# Shaping an antibody to fit Immunity protein 53

An arginine projects from a helix of Immunity protein 53, from Actinomycetes, offering a positive charge amid tryptophans, valines and a proline-bearing loop. This patch is the target for an antibody Fv.

The target, possibly one domain of the protein: MNAESITELLRAVGIPNGIVSIGVEADNTWCLLRDSDGDGWEVFWREQGNRYDWARFTSETVACHYLFGRLTWSQVVRGVVGVLEQGERGVVDEAVRRQG

The starting antibody: VH: QVQLVQSGAEVKKPGASVKVSCKASGYTFTFDVIHWVRQAPGQGLEWMGWIIIYNGKTNYTQMFQGRVTMTRDTSISTAYMEVSRLRSDDTAVYYCAREQFFPFGRFHLDVWGKGTTVTVSS VL: QSALTQPPSASGSPGQSVTISCTGTSSDDGILLFVSWYQQHPGKAPKLMIYEASKRPSGVPDRFSGSKSGNTASLTVSGLQAEDEADYYCSSYVLGGKIVFGGGTKLTVL

This is the structural model for those sequences.
């Protein structure tokens, strides 16, 4: 996974393309940028001109995996994403329904 | 500045339907999860379901499955909740509430509408 | 039915501390990491006081604090004031992407 492929991989798990900005800083996006010295990668949320949850990585691949994890784990919590065998899915869904 | 403005009070008869609106202002609506929560007189909060605004995907509590429909119109920053086959025990205040889907799953309701009173009486 | 159990009432005198508990009733609560607390005054919409068990949104006084240990979350209100008299609800996501609320606790300031 790299900066060229991450957007399509995110879209495949239900994360819209407009939430991520690659190479350009923009409001109301997760930004993935090369840092100013060109040998690292910065990841952060930008809102109203402010940077939130700023992190720096020396590896493009690690930065992309971090961003992918930040954006997709919530889809698992919401039950939107999961990989189960067909019969196993129905049993899990029913057990969750009875607990909640 | 961030607000959810709900439609006005409704009086309905049993068997009818009600559709409540929730208009967002002061921010980008598309990246929200809108929850609907009701409260019968003198009772606690009861979660009804949510809608993910950008794709329209919904999740309803089992009690309302088959009776509730949640929709949105992103062009006017508005979410809707419709309850059909109303009963007298559907009399409640109906709230919409925001969960920010981004920057990452927030899993809490940070902005609430003022509520819409729905009275179901014969 | 609620998967989160709260005491129906709590009370304290001005300046004291009161703790309200919120206990999960199923094994699925062990994966619930997103406990929130809401304050509701009569006739008003709920207001977020605590999220992620212990975090305060901007504008919430630091006399409101939250914690979680095992299957129980707690809201503590220190330096109790008259305006703290309200109903308090805990909530969390549960497995399957649904939300549950506790039954609520009426806090009385004596």
């Amino acid at each position: 996974m790299n900066a060229e492929s991450i957007t399509e991989l995110l879209r495949a798990v239900g994360i819209p393309n407009g939430i991520v900005s690659i190479g350009v800083e923009a409001d109301n996006t997760w930004c993935l940028l090369r840092d100013s010295d060109g040998d690292g990668w910065e990841v952060f949320w930008r809102e109203q001109g402010n940077r939130y949850d700023w992190a720096r990585f020396t590896s493009e691949t690690v930065a992309c995996h971090y961003l992918f994890g930040r954006l997709t784990w919530s889809q698992v919590v919401r039950g939107v994403v999961g990989v189960l065998e067909q019969g196993e899915r129905g049993v899990v869904d029913e057990a969750v329904r009875r607990q909640g | 500045q961030v607000q959810l403005v709900q439609s006005g009070a409704e009086v309905k008869k049993p068997g009818a339907s009600v559709k409540v609106s929730c208009k967002a202002s002061g921010y980008t609506f598309t990246f929200d999860v809108i929850h609907w929560v009701r409260q019968a007189p003198g009772q606690g909060l009861e979660w009804m379901g949510w809608i993910i605004i950008y794709n329209g995907k919904t999740n309803y509590t089992q009690m309302f499955q088959g009776r509730v429909t949640m929709t949105r119109d992103t062009s006017i920053s508005t979410a809707y909740m419709e309850v059909s086959r109303l009963r007298s025990d559907d009399t409640a205040v109906y709230y919409c509430a925001r969960e920010q889907f981004f920057p990452f799953g927030r899993f809490h309701l940070d902005v609430w509408g003022k509520g819409t009173t729905v009275t179901v009486s014969s | 039915q609620s998967a989160l159990t709260q005491p129906p009432s709590a009370s304290g005198s001005p300046g004291q501390s009161v703790t309200i508990s919120c206990t999960g009733t199923s094994s699925d609560d062990g994966i619930l990491l997103f406990v929130s607390w809401y304050q509701q005054h009569p006739g008003k919409a709920p207001k977020l006081m605590i999220y992620e068990a212990s975090k305060r949104p901007s504008g919430v006084p630091d006399r409101f604090s939250g914690s979680k240990s095992g299957n129980t979350a707690s809201l503590t209100v220190s330096g109790l004031q008259a305006e703290d008299e309200a109903d308090y609800y805990c909530s969390s996501y549960v497995l399957g992407g649904k939300i549950v609320f506790g039954g609520g606790t009426k806090l009385t300031v004596l």

Every structure here is predicted, and every gain or loss in binding is a computer's estimate, with nothing measured. HC and LC mark the antibody's heavy and light chains, each numbered sequentially. Residues without a prefix belong to the target.

At the start, that arginine, Arg78, forms a salt bridge with HC Glu99 and rests against HC Trp50. Each step alters the running best and is compared with it.

## Step 1: HC Phe101 to Asn

Changing HC Phe101 to Asn in CDR-H3 is predicted to leave binding about the same. The ring lies against Ile15, Gln75 and Arg78, whereas the small, polar asparagine finds no lasting partner. Those ring contacts seem dispensable, but the starting design stays.

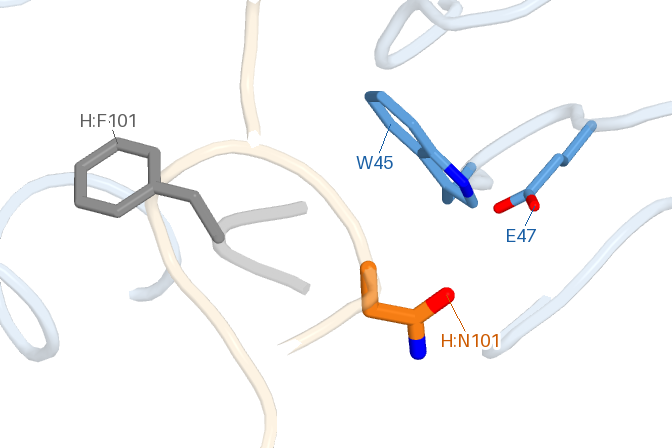
HC Phe101 to Asn near Trp45 and Glu47, with the old binder overlaid on the new pose, the old side chain gray, the new orange and target residues blue. Throughout, dashed lines are the polar contacts of just the one model drawn; the description keeps to bonds found in a majority of the models.

## Step 2: HC Thr28 to Ile, LC Ser26 to Asn, LC Asp28 to Pro

Together, HC Thr28 to Ile, LC Ser26 to Asn and LC Asp28 to Pro make little difference to the calculation. The CDR-H1 isoleucine reaches Asn28, while both CDR-L1 positions lose their faint contact with Gln99. These peripheral changes are left behind.

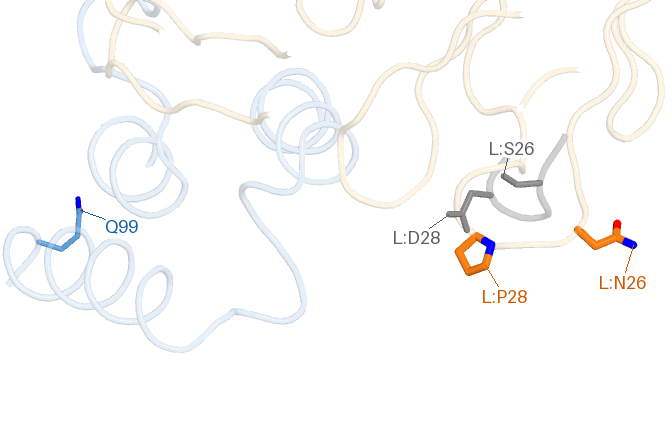
LC Asp28 to Pro and LC Ser26 to Asn, with Gln99.

## Step 3: HC Phe102 to Leu

HC Phe102 to Leu in CDR-H3 is predicted to be tolerated, without gain. Phenylalanine spans Ile15, Pro16, Ile19, Trp45 and Leu71, and leucine retains only Ile19. A smaller hydrophobe apparently suffices, though the running best keeps its ring.

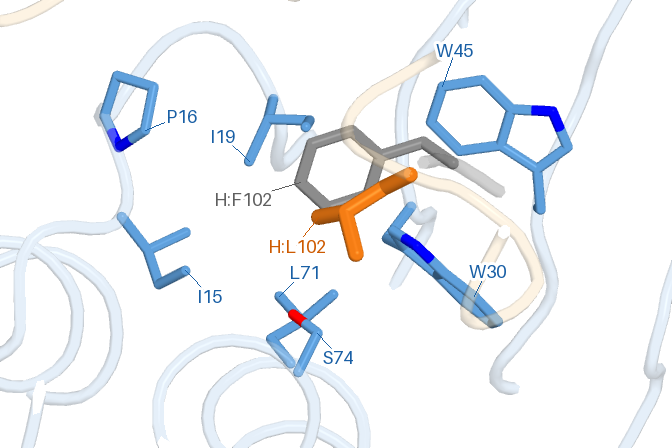
HC Phe102 to Leu among Ile15, Pro16, Ile19, Trp30, Trp45 and Leu71.

## Step 4: HC Lys57 to Ile

The calculation favors HC Lys57 to Ile in CDR-H2. Lysine lies against Val80, while isoleucine only grazes it in a shifted pose. An uncharged side chain may suit this greasy neighbor, although the contacts alone do not explain the gain. This becomes the running best.

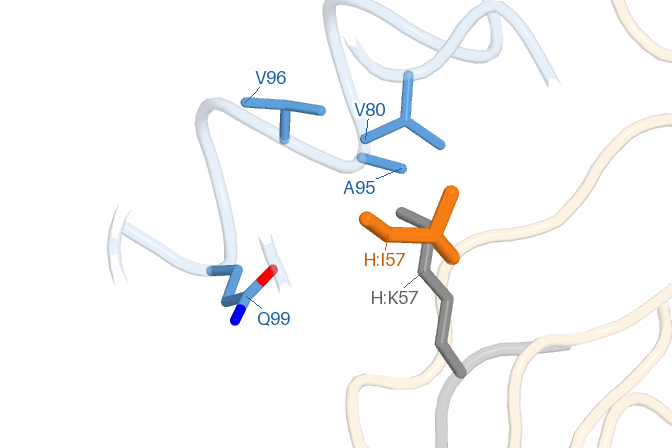
HC Lys57 to Ile, with Val80, Ala95, Val96 and Gln99.

## Step 5: HC Asn59 to Tyr, HC Phe102 to Leu, LC Gly97 to Asn

Combining HC Asn59 to Tyr, HC Phe102 to Leu and LC Gly97 to Asn is predicted to be severely damaging. Beforehand, HC Asn59 in CDR-H2 skims Arg78, HC Phe102 meets Ile19 and Trp45, and LC Gly97 in CDR-L3 shares a backbone hydrogen bond with Val77. Afterward, the model cannot place the antibody reliably.

Leucine was tolerated earlier, so crowding by the other replacements is plausible, but neither is tested alone. The set is dropped.

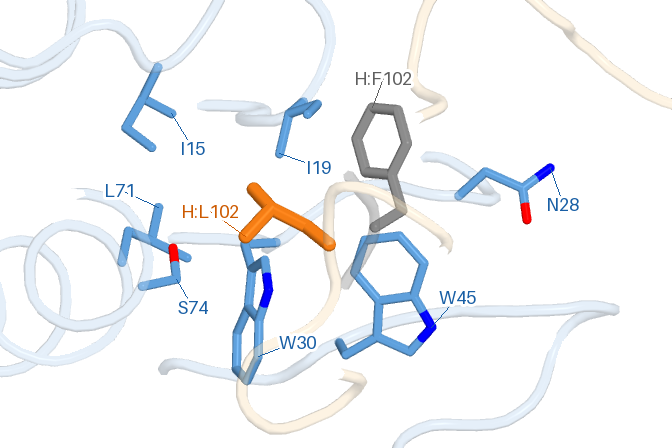
HC Phe102 to Leu, with Ile19, Asn28, Trp30 and Trp45.

## Step 6: HC Arg106 to Glu

HC Arg106 to Glu in CDR-H3 is predicted to improve binding. The old arginine brushes Arg78, bringing like charges together. Glutamate instead forms a salt bridge with it and a hydrogen bond to Ser74. Turning repulsion into attraction probably outweighs the loss of HC Pro103's backbone hydrogen bond to Trp30. The change carries forward.

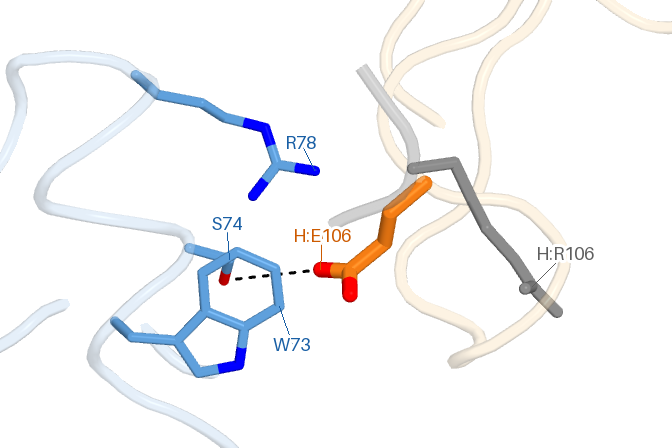
HC Arg106 to Glu beside Trp73, Ser74 and Arg78.

## Step 7: HC Phe31 to Tyr, HC Phe101 to Met, HC Phe107 to Trp

The trio of HC Phe31 to Tyr, HC Phe101 to Met and HC Phe107 to Trp is predicted to be advantageous. In CDR-H1, tyrosine keeps the contacts with Pro16, Gly18 and Ile19. In CDR-H3, methionine only skims Pro16, Ile19 and Gln75, where the ring sat firmly, and tryptophan inherits Trp73, Ser74, Val77 and Arg78.

Its broader ring may cover that helix better, though no single change can claim the credit. HC Glu106 loses its bond to Ser74. All three changes join the running best.

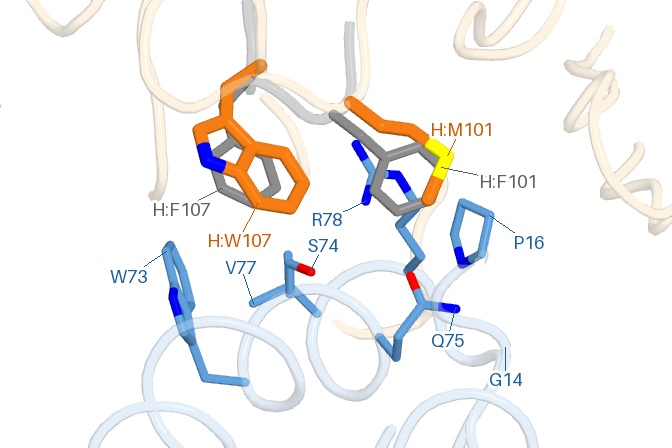
HC Phe107 to Trp and HC Phe101 to Met, with Pro16, Trp73, Gln75, Val77 and Arg78.

## Step 8: HC Gln100 to Lys

HC Gln100 to Lys in CDR-H3 is predicted to impair binding. Neither residue holds a target contact, but elsewhere HC Tyr31 loses Gly18 and HC Ile57 loses Val80. The added charge may disturb the loop indirectly. Glutamine stays.

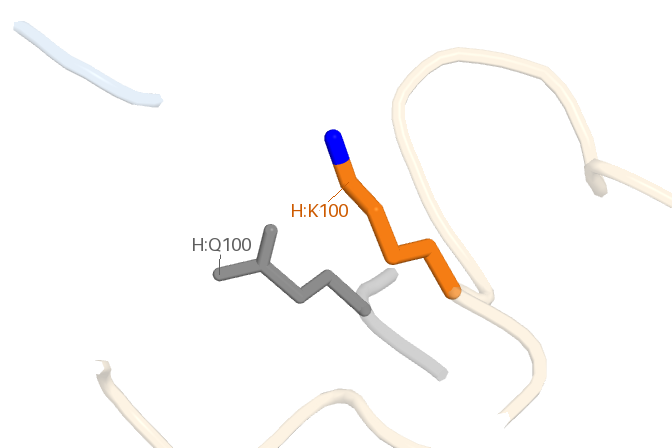
HC Gln100 to Lys, with no target residue near enough to draw.

## Step 9: HC Tyr54 to Phe, HC Ile57 to Leu, HC Phe104 to Met

The calculation disfavors HC Tyr54 to Phe, HC Ile57 to Leu and HC Phe104 to Met as a group. In CDR-H2, phenylalanine keeps Pro16 and adds Gly14, while leucine extends from Val80 to Val91 and Ala95. In CDR-H3, methionine trades Trp45 and Tyr52 for Trp30, Arg70 and Trp73.

HC Glu106 also loses its salt bridge to Arg78, which may cost more than the new packing repays. None of these changes is kept.

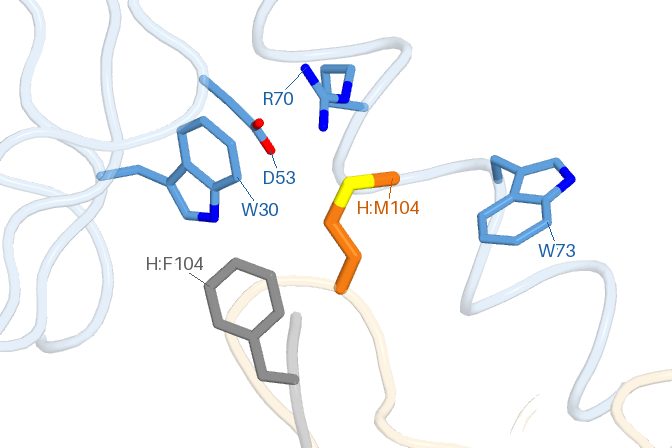
HC Phe104 to Met near Trp30, Arg70 and Trp73, with the old binder overlaid on the new pose.

## Step 10: HC Tyr54 to Ser, HC Glu99 to Leu, LC Gly96 to Ser

HC Tyr54 to Ser, HC Glu99 to Leu and LC Gly96 to Ser are together predicted to impair binding sharply. HC Ser54 hardly reaches Pro16, and leucine in CDR-H3 cannot sustain the salt bridge to Arg78. In CDR-L3, light contact with Val77, Arg78 and Gly79 shrinks to Arg78 alone. Losing either the ring or the charge could be costly, and the set is discarded.

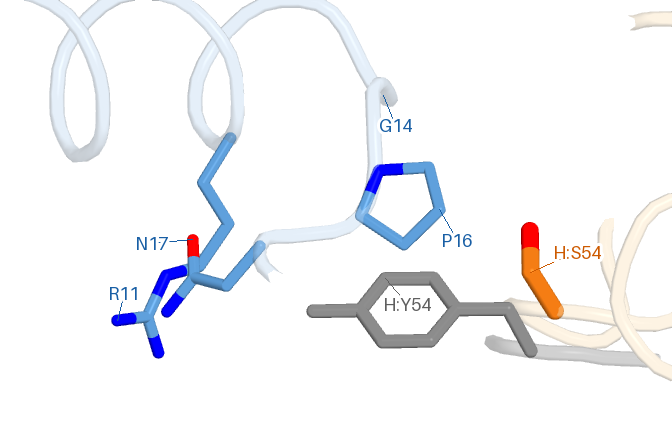
HC Tyr54 to Ser, with Arg11, Gly14, Pro16 and Asn17.

## Step 11: HC Tyr54 to Arg

On its own, HC Tyr54 to Arg is strongly disfavored by the calculation. Arginine still lies against Pro16, but a flexible, charged chain is probably a poor substitute for a flat ring stacked on proline. Tyrosine remains.

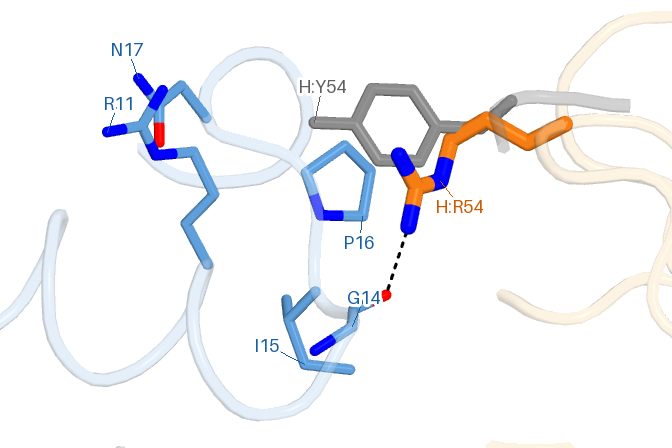
HC Tyr54 to Arg, with Arg11, Gly14, Pro16 and Asn17.

## Step 12: LC Val94 to Leu

Predicted binding holds roughly steady with LC Val94 to Leu in CDR-L3. Both hydrophobes merely brush Val77, and a new backbone hydrogen bond between LC Gly96 and Val77 brings no evident benefit. The running best is unchanged.

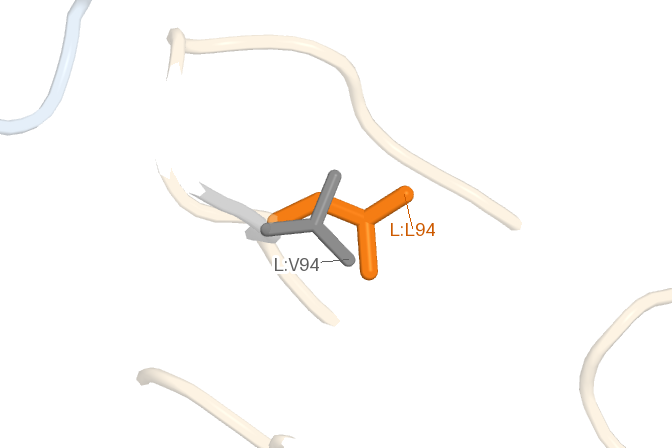
LC Val94 to Leu, with no target residue within drawing range.

## Step 13: HC Pro103 to Ser

HC Pro103 to Ser in CDR-H3 is predicted to be damaging. Proline nestles against Trp30 and Trp45, while serine keeps only Trp45. Proline's ring likely both fits these aromatic faces and stiffens the loop, and it is retained.

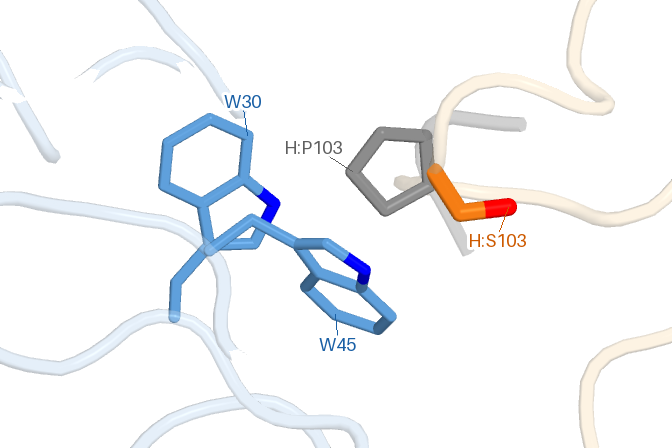
HC Pro103 to Ser beside Trp30 and Trp45.

## Step 14: LC Tyr93 to Ala

A large predicted loss of binding follows LC Tyr93 to Ala in CDR-L3. Tyrosine only grazes Arg78, and alanine only grazes Val77, yet the pose shifts and HC Ile57 leaves Val80. The ring may brace the neighboring loops, a role its target contacts would not reveal. Tyrosine stays.

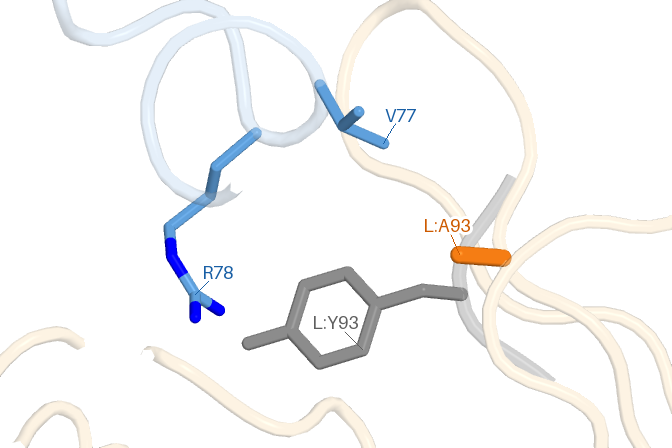
LC Tyr93 to Ala, with Val77 and Arg78.

## Step 15: LC Leu95 to Gln

The calculation disfavors LC Leu95 to Gln, also in CDR-L3. Neither side chain has a stable target partner, so direct contacts offer no explanation. The pose moves and HC Phe104 loses Trp45, suggesting an indirect effect. Leucine is kept.

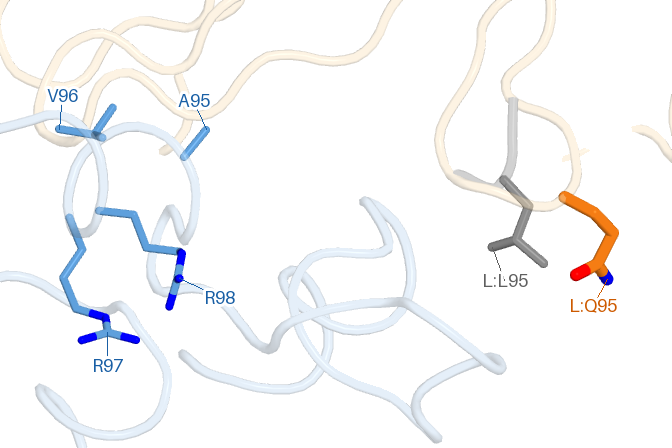
LC Leu95 to Gln, with Ala95, Val96, Arg97 and Arg98.

## Step 16: HC Tyr54 to Met

HC Tyr54 to Met is predicted to impair binding greatly. Methionine preserves the Pro16 contact, though HC Phe104 loses Trp45. With uncharged methionine faring badly alongside arginine, the missing aromatic ring looks a likelier cause than charge. The change is dropped.

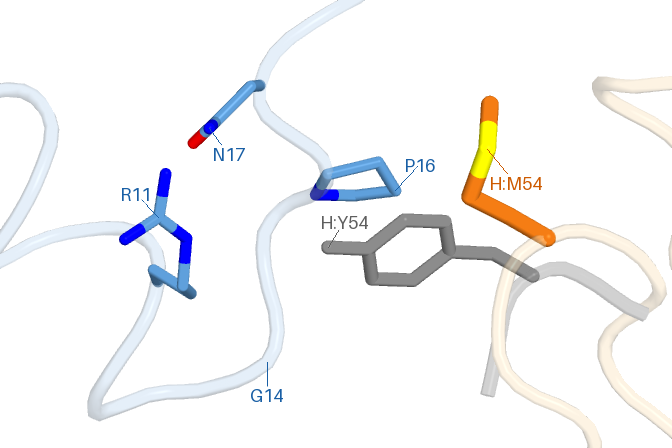
HC Tyr54 to Met, with Arg11, Gly14, Pro16 and Asn17.

## The best design

The overall best comes from step 7 and carries HC Phe31 to Tyr, HC Lys57 to Ile, HC Phe101 to Met, HC Arg106 to Glu and HC Phe107 to Trp. It is predicted to bind far better than the start, with moderate confidence in the modelled interface.

Its sequence: VH: QVQLVQSGAEVKKPGASVKVSCKASGYTFTYDVIHWVRQAPGQGLEWMGWIIIYNGITNYTQMFQGRVTMTRDTSISTAYMEVSRLRSDDTAVYYCAREQMFPFGEWHLDVWGKGTTVTVSS VL: QSALTQPPSASGSPGQSVTISCTGTSSDDGILLFVSWYQQHPGKAPKLMIYEASKRPSGVPDRFSGSKSGNTASLTVSGLQAEDEADYYCSSYVLGGKIVFGGGTKLTVL

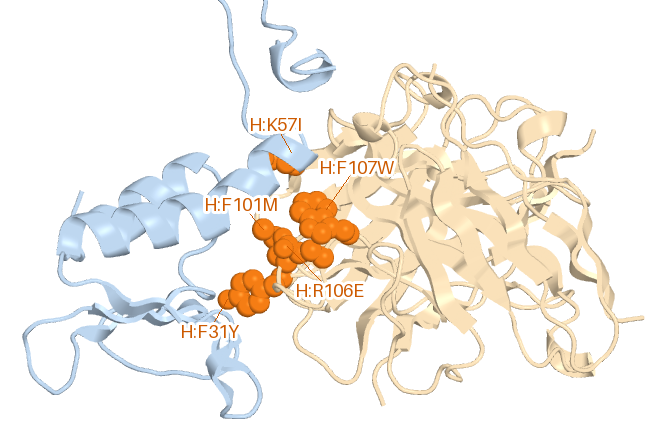
The final complex, with the target pale blue, the binder pale orange and side chains that differ from the start as orange spheres.

## What this target wants

The predictions favor acidic partners for Arg78, at HC Glu99 and HC Glu106, with the gain isolated only for the latter. Aromatic HC Trp50 and HC Trp107 flank that arginine, and LC Gly97 bonds to the backbone of Val77.

Around Pro16, the favored design places rings at HC Tyr31 and especially HC Tyr54. HC Pro103 fits against Trp30 and Trp45, HC Phe104 meets Trp45 and Tyr52, and isoleucine outperforms lysine near Val80. HC positions 101 and 102 appear more forgiving.

The calculations argue against positive charge at HC positions 100 and 106, nonaromatic replacements for HC Tyr54, and serine at HC position 103. They also favor preserving the bulk of LC Tyr93 and the hydrophobic LC Leu95, however little either touches the target.